# Substitutions in a nanobody against a DUF306 protein

The target is a DUF306 domain-containing protein from Sorangium cellulosum.

Target sequence: MLALLLAIPCYGVPVTASEHDRLASNRLAGTQWVLVSFVEGTTESALPQGTNSTLKFSAGEPPLASGHAGCNWYHGSYRVERDRLSFGPIATTRMACLSEATAQHEPRYLRALETAGVFEVTPGRLTISYGEGRGVLVFRRA

Starting nanobody, numbered sequentially along the chain: QVQLQESGGGLVQAGGSLRLSCAASGNTSVLDAAGWYRQAPGKEREFVAAIIRGIGTFYADSVKGRFTISRDNAKNTVYLQMNSLKPEDTAVYYCASIDNGYWGQGTQVTVSS

Backbone model:
């Protein structure tokens, strides 16, 4: 409803500042997230004990995403097109993780980011589909 | 607004060295996760090196052993020492505050044979 602002001619009254801001906005820019779980079908998998994965979206141009995959830091470019999210090549540090479970978690998480698709975002929650809909990453706001 | 100012670019012969600097105005924490990227004509901007407080440094494979990133917290500045330069290192080099998404304006590095 609000996106259908007044029936005023588009060029006589430009798409309002709020509509222009909405169309230009990267809804993820400036937000930071902590991974809660992977969901595949009806199965929800928590992260290994002591493991933390984070995701921060910068507002810059080009925009960068960064965080911890578990014990290694990562970053890459990202692109938002409507409700779709994609990442460019992801660079990581290569430290040996203290826990084998964390070491196994990191590639699963990073591969999910590399195959990201549709996302949904609310003030407290972010979901990112991965693997062409095979699963969903579920985040809480940091 | 934070500003990132690169300097130190220029023309250098193959095998030579340059040191790039990236000074941040204002808040010192903007360089906590700092990096260098580069973009050659017709190519995508690519990662070169990063320095991350509490974690360390890391480099693209193409520059390992030749480039060194470092930080001087007192000067709120990050450096990229570039040794053994090759013509393929020719690009505009950009400093970034990775976590905050701030970018410098870029500095041209040209390596001639």
């Amino acid at each position: 409803m609000l996106a259908l602002l007044l029936a005023i001619p588009c060029y006589g009254v430009p798409v309002t500042a709020s509509e222009h801001d909405r169309l230009a906005s990267n809804r993820l820019a400036g937000t930071q997230w902590v991974l809660v779980s992977f969901v595949e079908g009806t199965t929800e998998s928590a992260l290994p004990q002591g493991t933390n994965s984070t995701l921060k979206f910068s507002a810059g141009e080009p925009p960068l995403a960064s965080g911890h995959a578990g014990c290694n830091w990562y970053h890459g470019s990202y692109r938002v097109e409507r409700d779709r999210l994609s990442f460019g090549p992801i660079a990581t540090t290569r430290m040996a993780c203290l826990s084998e479970a964390t070491a196994q978690h990191e590639p699963r998480y990073l591969r999910a980011l590399e195959t990201a698709g549709v996302f949904e975002v609310t003030p407290g929650r972010l979901t990112i589909s991965y693997g062409e809909g095979r699963g969903v990453l579920v985040f809480r706001r940091a | 607004q934070v500003q990132l100012q690169e300097s130190g670019g220029g023309l250098v012969q193959a095998g030579g060295s340059l040191r790039l600097s990236c000074a941040a105005s204002g808040n010192t924490s903007v360089l906590d996760a700092a990096g260098w990227y580069r973009q050659a004509p017709g190519k995508e901007r690519e990662f070169v090196a990063a320095i991350i407080r509490g974690i360390g440094t890391f480099y693209a494979d193409s520059v390992k052993g030749r480039f060194t990133i470092s930080r001087d917290n007192a000067k709120n500045t990050v450096y990229l020492q570039m040794n053994s330069l090759k013509p393929e290192d020719t690009a505009v080099y950009y400093c970034a505050s990775i976590d905050n998404g701030y970018w410098g304006q870029g500095t041209q590095v040209t390596v001639s044979s």

All structures and binding effects described here are computed predictions, not measurements.

## G101A

With the starting design as the parent, G101A sharply lowers predicted affinity. The binder's G101 sits in CDR3, just brushing the target's S58, G60 and E61. With alanine there, the complex cannot be modelled reliably. Even a methyl group may crowd this spot, or the loop may need a backbone shape that only glycine adopts easily.

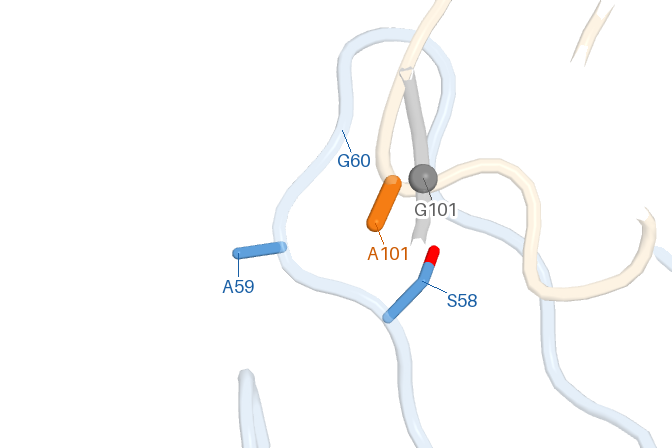
G101A overlaid on the parent's pose near target S58, A59 and G60, with the old side chain gray, the new one orange and target residues blue. These views use one predicted model apiece and draw its polar contacts as dashes; the text follows the consensus of the predictions, so the two can differ.

## I55S and F58S

For I55S with F58S, the predicted effect on binding is strongly favorable. In the parent's CDR2, I55 rests on the target's W73 and T93, while F58 spreads across W73, H75 and A91 through T93. The new S55 only grazes the target, but the binder's S58 hydrogen bonds to the backbone of target T92, and its A33 in CDR1 now meets W73.

Shedding bulk may let the nanobody settle more comfortably against this face, though neither substitution can be credited alone. This double mutant becomes the parent.

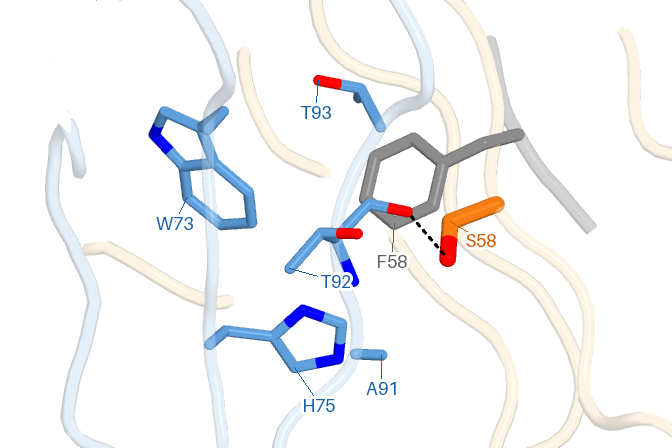
F58S beside target W73, H75, A91, T92 and T93.

## I98A

I98A in the binder's CDR3 is predicted to strongly disfavor binding. The parent's I98 nestles against L64, W73 and H75 on the target's strands, and the mutant has no dependable docked structure. Alanine is probably too short to cover this patch of aliphatic and aromatic side chains.

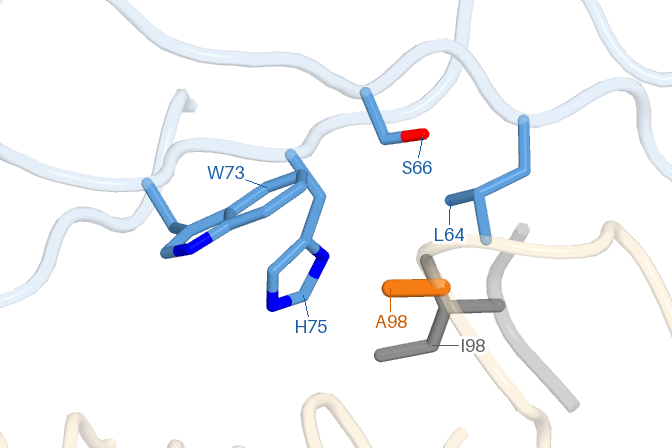
I98A with target L64, S66, W73 and H75.

## G101R

Predicted engagement of the target wanes steeply in the G101R mutant. Glycine's light contact with target S58, G60 and E61 gives way to an uncertain binding arrangement. Arginine could in principle pair with E61, but it fares poorly just as alanine does, which suggests a problem of space or backbone shape.

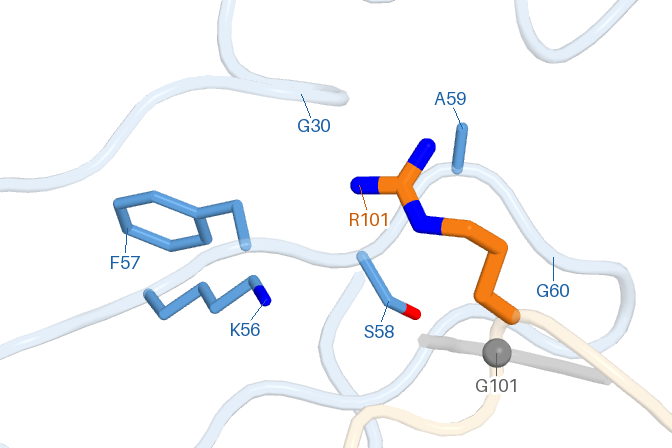
G101R superimposed on the parent's pose, near target K56, F57, S58, A59 and G60.

## T57M

The T57M form of the binder is expected to grip the target about as tightly as the parent. Threonine and methionine alike only skim target T93 from this CDR2 position, so the longer side chain finds little to do. The hydrogen bond from binder D99 to target S66 disappears at no evident cost. The parent keeps T57.

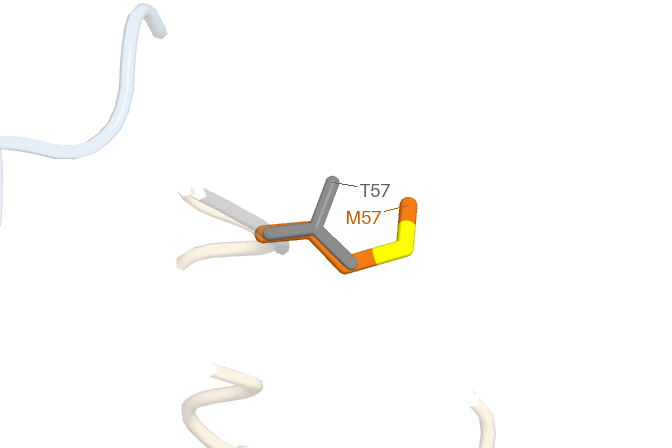
T57M, with no target residue near enough to be drawn.

## S55L and S58D

In the mutant carrying S55L and S58D, predicted recognition of the target is much poorer. Leucine turns a glancing contact into real packing against target W73 and M95. Aspartate, however, gives up serine's hydrogen bond to the T92 backbone and only lightly touches target T92, T93 and R94. The binder's D99 also loses its bond to S66. Either substitution could be responsible, and the extra hydrophobic contact does not rescue the pair.

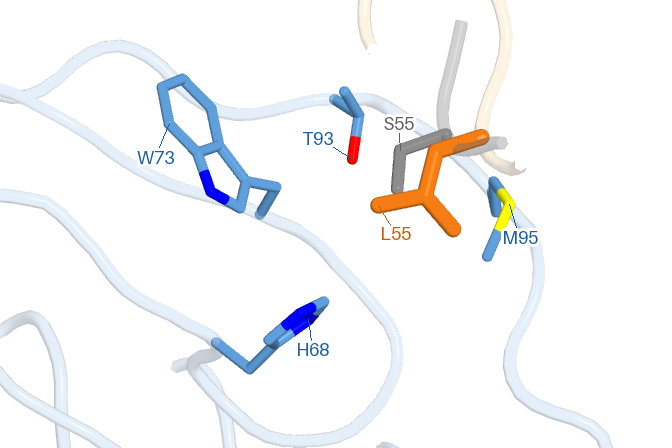
S55L among target H68, W73, T93 and M95.

## G101D

Relative to the parent, G101D greatly reduces predicted affinity. Where glycine lies lightly against the target's loop, aspartate leaves the binder without a trustworthy docking position. Repulsion from target E61 could contribute, but small, positive and negative replacements all do badly. The simpler inference is that position 101 needs glycine itself.

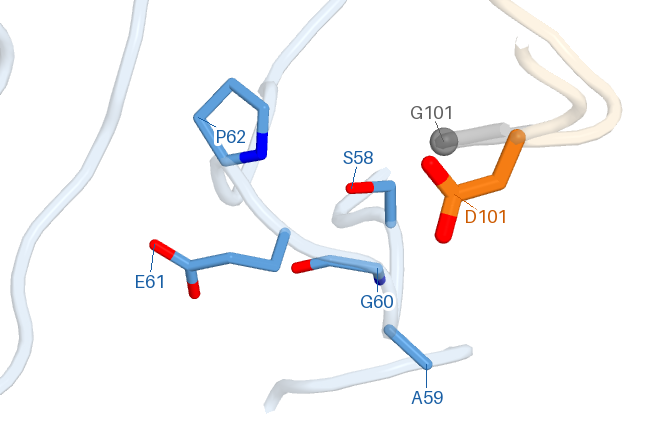
G101D beside the target loop from S58 to P62.

## I52W

For I52W, the computed effect on binding is roughly nil. The parent's I52, in CDR2, leans on target W73, while tryptophan also reaches Y74, H75 and T93. Elsewhere, binder A33 leaves W73, binder Y37 leaves L64, and binder S58 loses its bond to the T92 backbone. The broader contact appears to be offset by those losses, and the parent retains isoleucine.

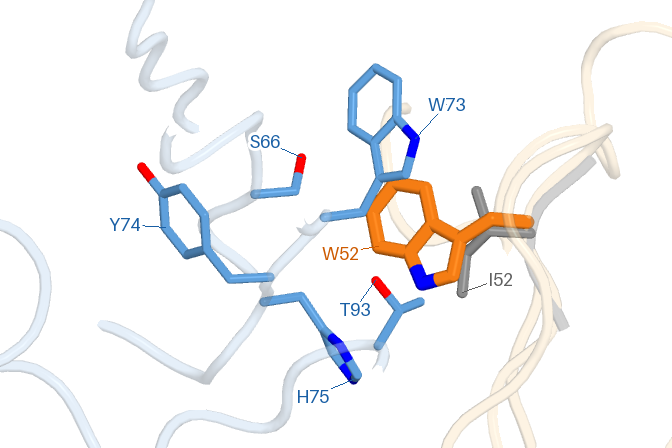
I52W with target S66, W73, Y74, H75 and T93.

## A33L and I52D

Together, A33L in CDR1 and I52D in CDR2 weigh heavily against binding in the prediction. Leucine extends alanine's contact with target W73 to H75. Aspartate stays against W73 and adds packing and a hydrogen bond with T93. In CDR3, N100 gains a bond to target K56, but I98 comes away from W73 and D99 from S66.

Leucine may displace I98, or a carboxylate may be costly to bury beside the tryptophan ring. This mutant cannot separate the two possibilities.

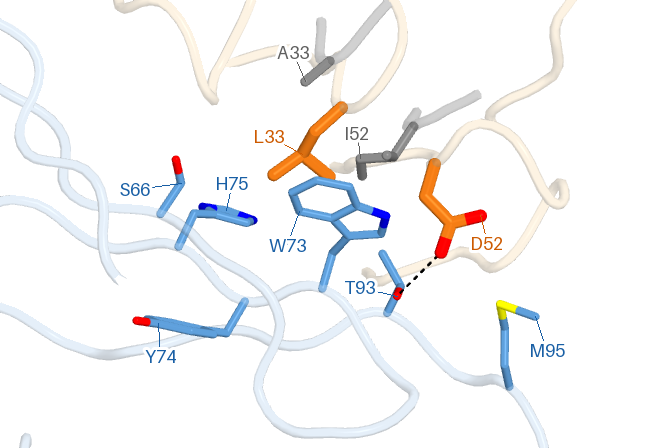
I52D and A33L facing target W73, Y74, H75 and T93.

## A33I and I98N

With A33I and I98N, modelled engagement of the target falls off sharply. Both of the parent's residues touch target W73, and I98 also covers L64 and H75. No credible bound structure emerges for the mutant. A polar amide is a poor stand-in for isoleucine on this patch, which would fit the I98A result, but added bulk at position 33 may share the blame.

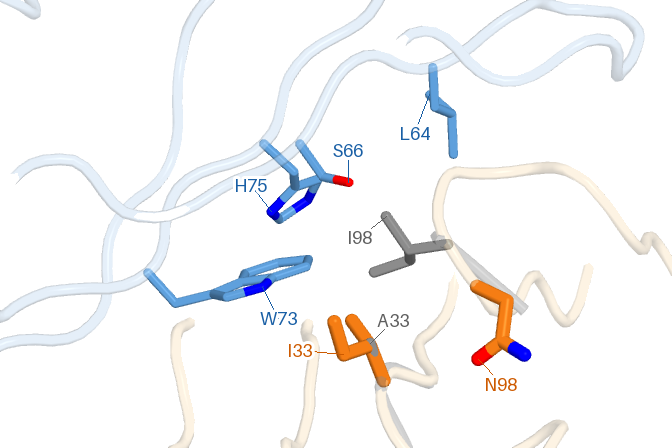
I98N and A33I placed on the parent's pose, with target L64, S66, W73 and H75.

## D99S and N100Y

The binder bearing D99S and N100Y is predicted to hold the target far less tightly. In the parent's CDR3, D99 hydrogen bonds to target S66 and, through its backbone, to K56, while N100 sits at the fringe of target K56 and S58. The mutant's placement is too uncertain to read contacts from. Losing a negative charge near K56 or adding a bulky ring could each unsettle the loop.

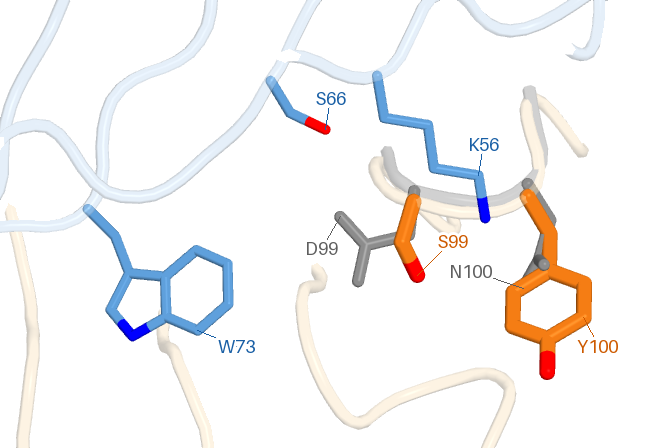
D99S and N100Y near target K56, S66 and W73.

## S55I and I98S

Computed recognition is much weaker in the mutant combining S55I and I98S. The first substitution restores the starting isoleucine where serine grazes target W73, T93 and M95. The second removes the hydrophobic side chain covering L64, W73 and H75. The model finds no convincing complex. Since I98A alone has a similar effect, I98S is the likelier cause, though it is not tested separately.

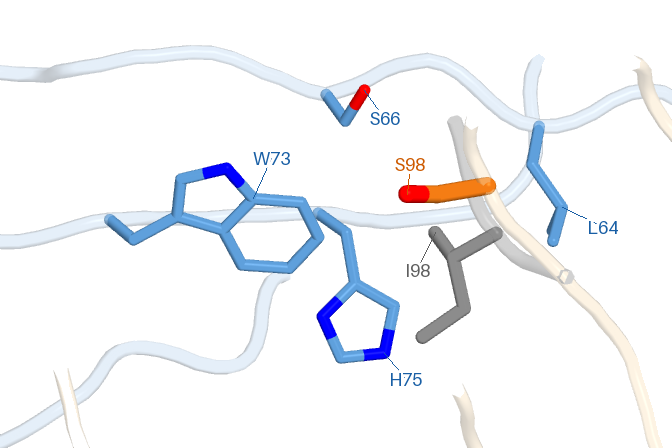
I98S laid over the parent's pose, next to target L64, S66, W73 and H75.

## D99Y

Measured against the parent's prediction, D99Y lowers expected affinity by a wide margin. Tyrosine keeps the backbone hydrogen bond to target K56 and replaces the bond to S66 with packing against S66 and W73. The binder's S55 gains a hydrogen bond to W73, but A33 and I98 both lose contact with that ring. Tyrosine may be nudging better-placed neighbors aside, and the lost negative charge may matter too.

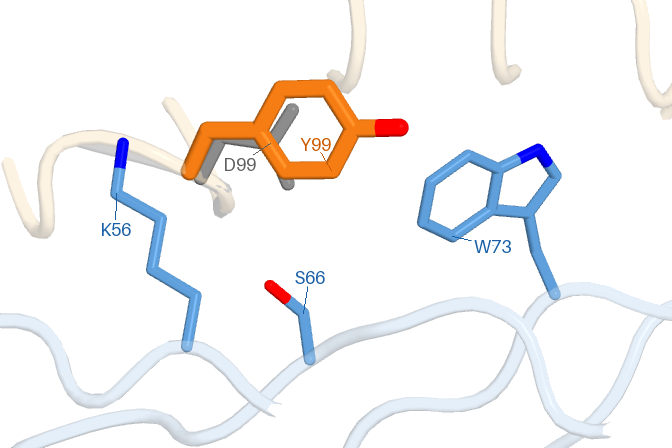
D99Y with target K56, S66 and W73.

## S58E

The predicted effect of the binder substitution S58E is unfavorable. Glutamate lies against target T92 and forms a salt bridge with R94, but serine's bond to the T92 backbone is gone, as is the bond from binder D99 to S66. An exposed salt bridge competes with water and may be worth less than a compact serine's fit. The earlier mutant containing S58D is consistent with that reading.

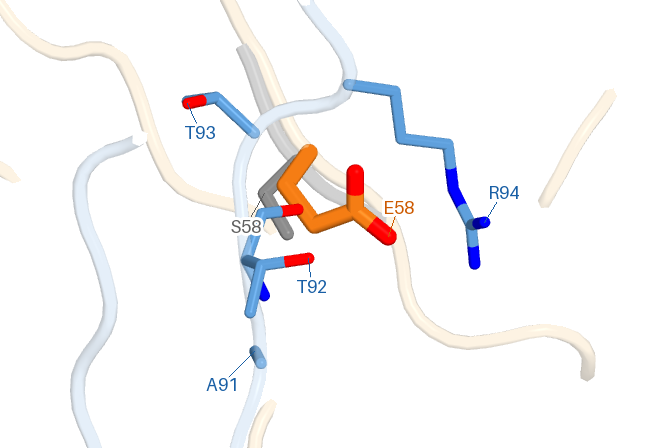
S58E beside target A91, T92, T93 and R94.

## A50R

A50R, in CDR2, markedly disfavors binding in the model. Alanine makes only faint contact with target H75, and with arginine the binder has no well-defined position on the target. There is probably too little room here for a long, charged side chain.

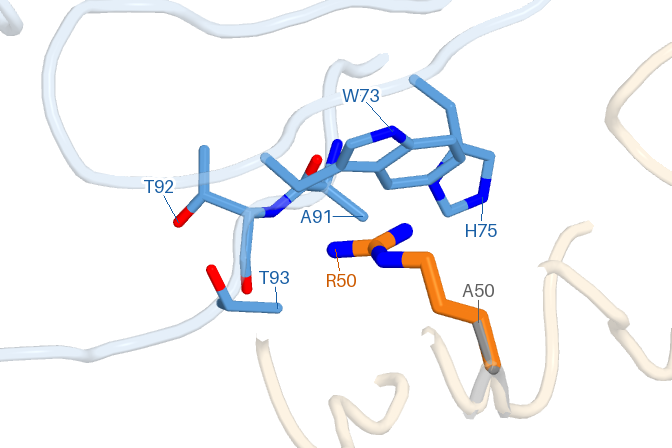
A50R overlaid on the parent's pose, facing target W73, H75, A91, T92 and T93.

## I98L

Predicted engagement of the target strengthens in the I98L mutant. Leucine keeps isoleucine's contacts with target W73 and H75 but lets go of L64. The binder's framework residue Y37 shifts its packing from L64 to H75, and S55 settles against T93, while the bond from D99 to S66 is lost.

Leucine has the same size and hydrophobicity as isoleucine but branches farther from the backbone, which may suit the two target rings better. This mutant becomes the parent.

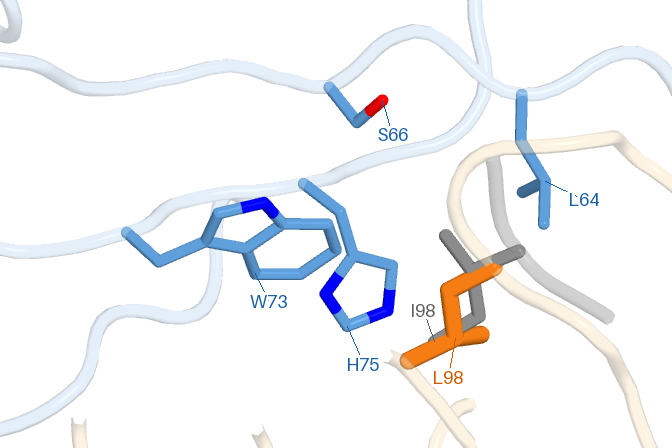
I98L with target L64, S66, W73 and H75.

## A50G

The A50G form of the new parent is expected to grip the target much less tightly. Alanine's slight touch on target H75 goes, and glycine makes no lasting contact. The binder's S58 loses its bond to the T92 backbone, although N100 gains one to K56. Given that arginine also does badly, alanine may fill a small space while steadying the strand that leads into the loop.

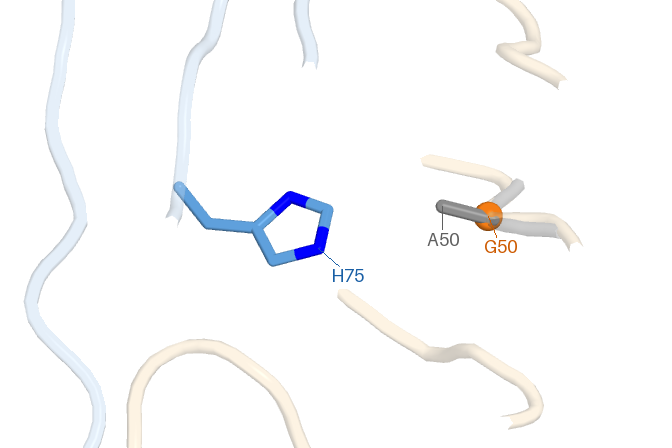
A50G opposite target H75.

## I52T

In the I52T mutant, predicted recognition of the target is poorer. In the current parent, I52 contacts both W73 and T93 of the target, whereas threonine reaches only W73. The binder's N100 again gains a bond to K56 without a net benefit. Since tryptophan is tolerated here and the mutant containing aspartate is not, position 52 seems to prefer a sizeable hydrophobic side chain.

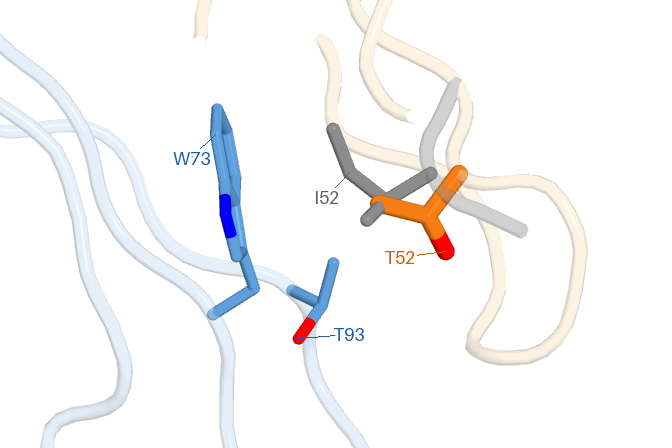
I52T beside target W73 and T93.

## What this target wants from a binder

The best design carries I55S, F58S and I98L. It is predicted to bind far better than the starting nanobody, and its interface is modelled with confidence.

Final sequence: QVQLQESGGGLVQAGGSLRLSCAASGNTSVLDAAGWYRQAPGKEREFVAAIIRGSGTSYADSVKGRFTISRDNAKNTVYLQMNSLKPEDTAVYYCASLDNGYWGQGTQVTVSS

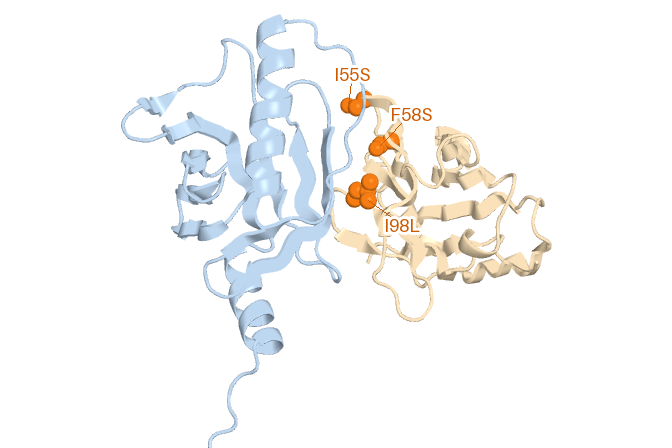
The final complex, with the target pale blue, the binder pale orange and the side chains that differ from the start as orange spheres.

The predictions favor well-fitted hydrophobic cover for the target's W73 and H75. Binder position 98 is central, with leucine preferred to isoleucine, while every mutant with a small or polar residue there does badly. Position 52 does best with a substantial nonpolar side chain, and I52 bridges target W73 and T93. Alanine is the best-supported choice at 50, and also at 33, though that position is changed only in pairs.

Along the target's T92 and T93, the models favor the serine pair at binder positions 55 and 58, with the latter bonding to the T92 backbone. In CDR3, they favor glycine at 101 and aspartate at 99, whose backbone bonds to target K56. The bond from D99 to S66 appears dispensable, and position 57 tolerates methionine.

The binder's framework supplies the rest: Y37 and F47 meet target H75, F47 also meets A91, R45 and W103 lie against P62, and W103 touches L64. None of these is varied, and neither is binder K64, which sits near the like-charged target R94.

The predictions argue against a side chain at 101, an acid at 58, tyrosine at 99, and a much larger or smaller residue at 50. They also caution against valuing a new contact in isolation, because several mutants gain a hydrogen bond, a salt bridge or extra packing and are still expected to bind worse.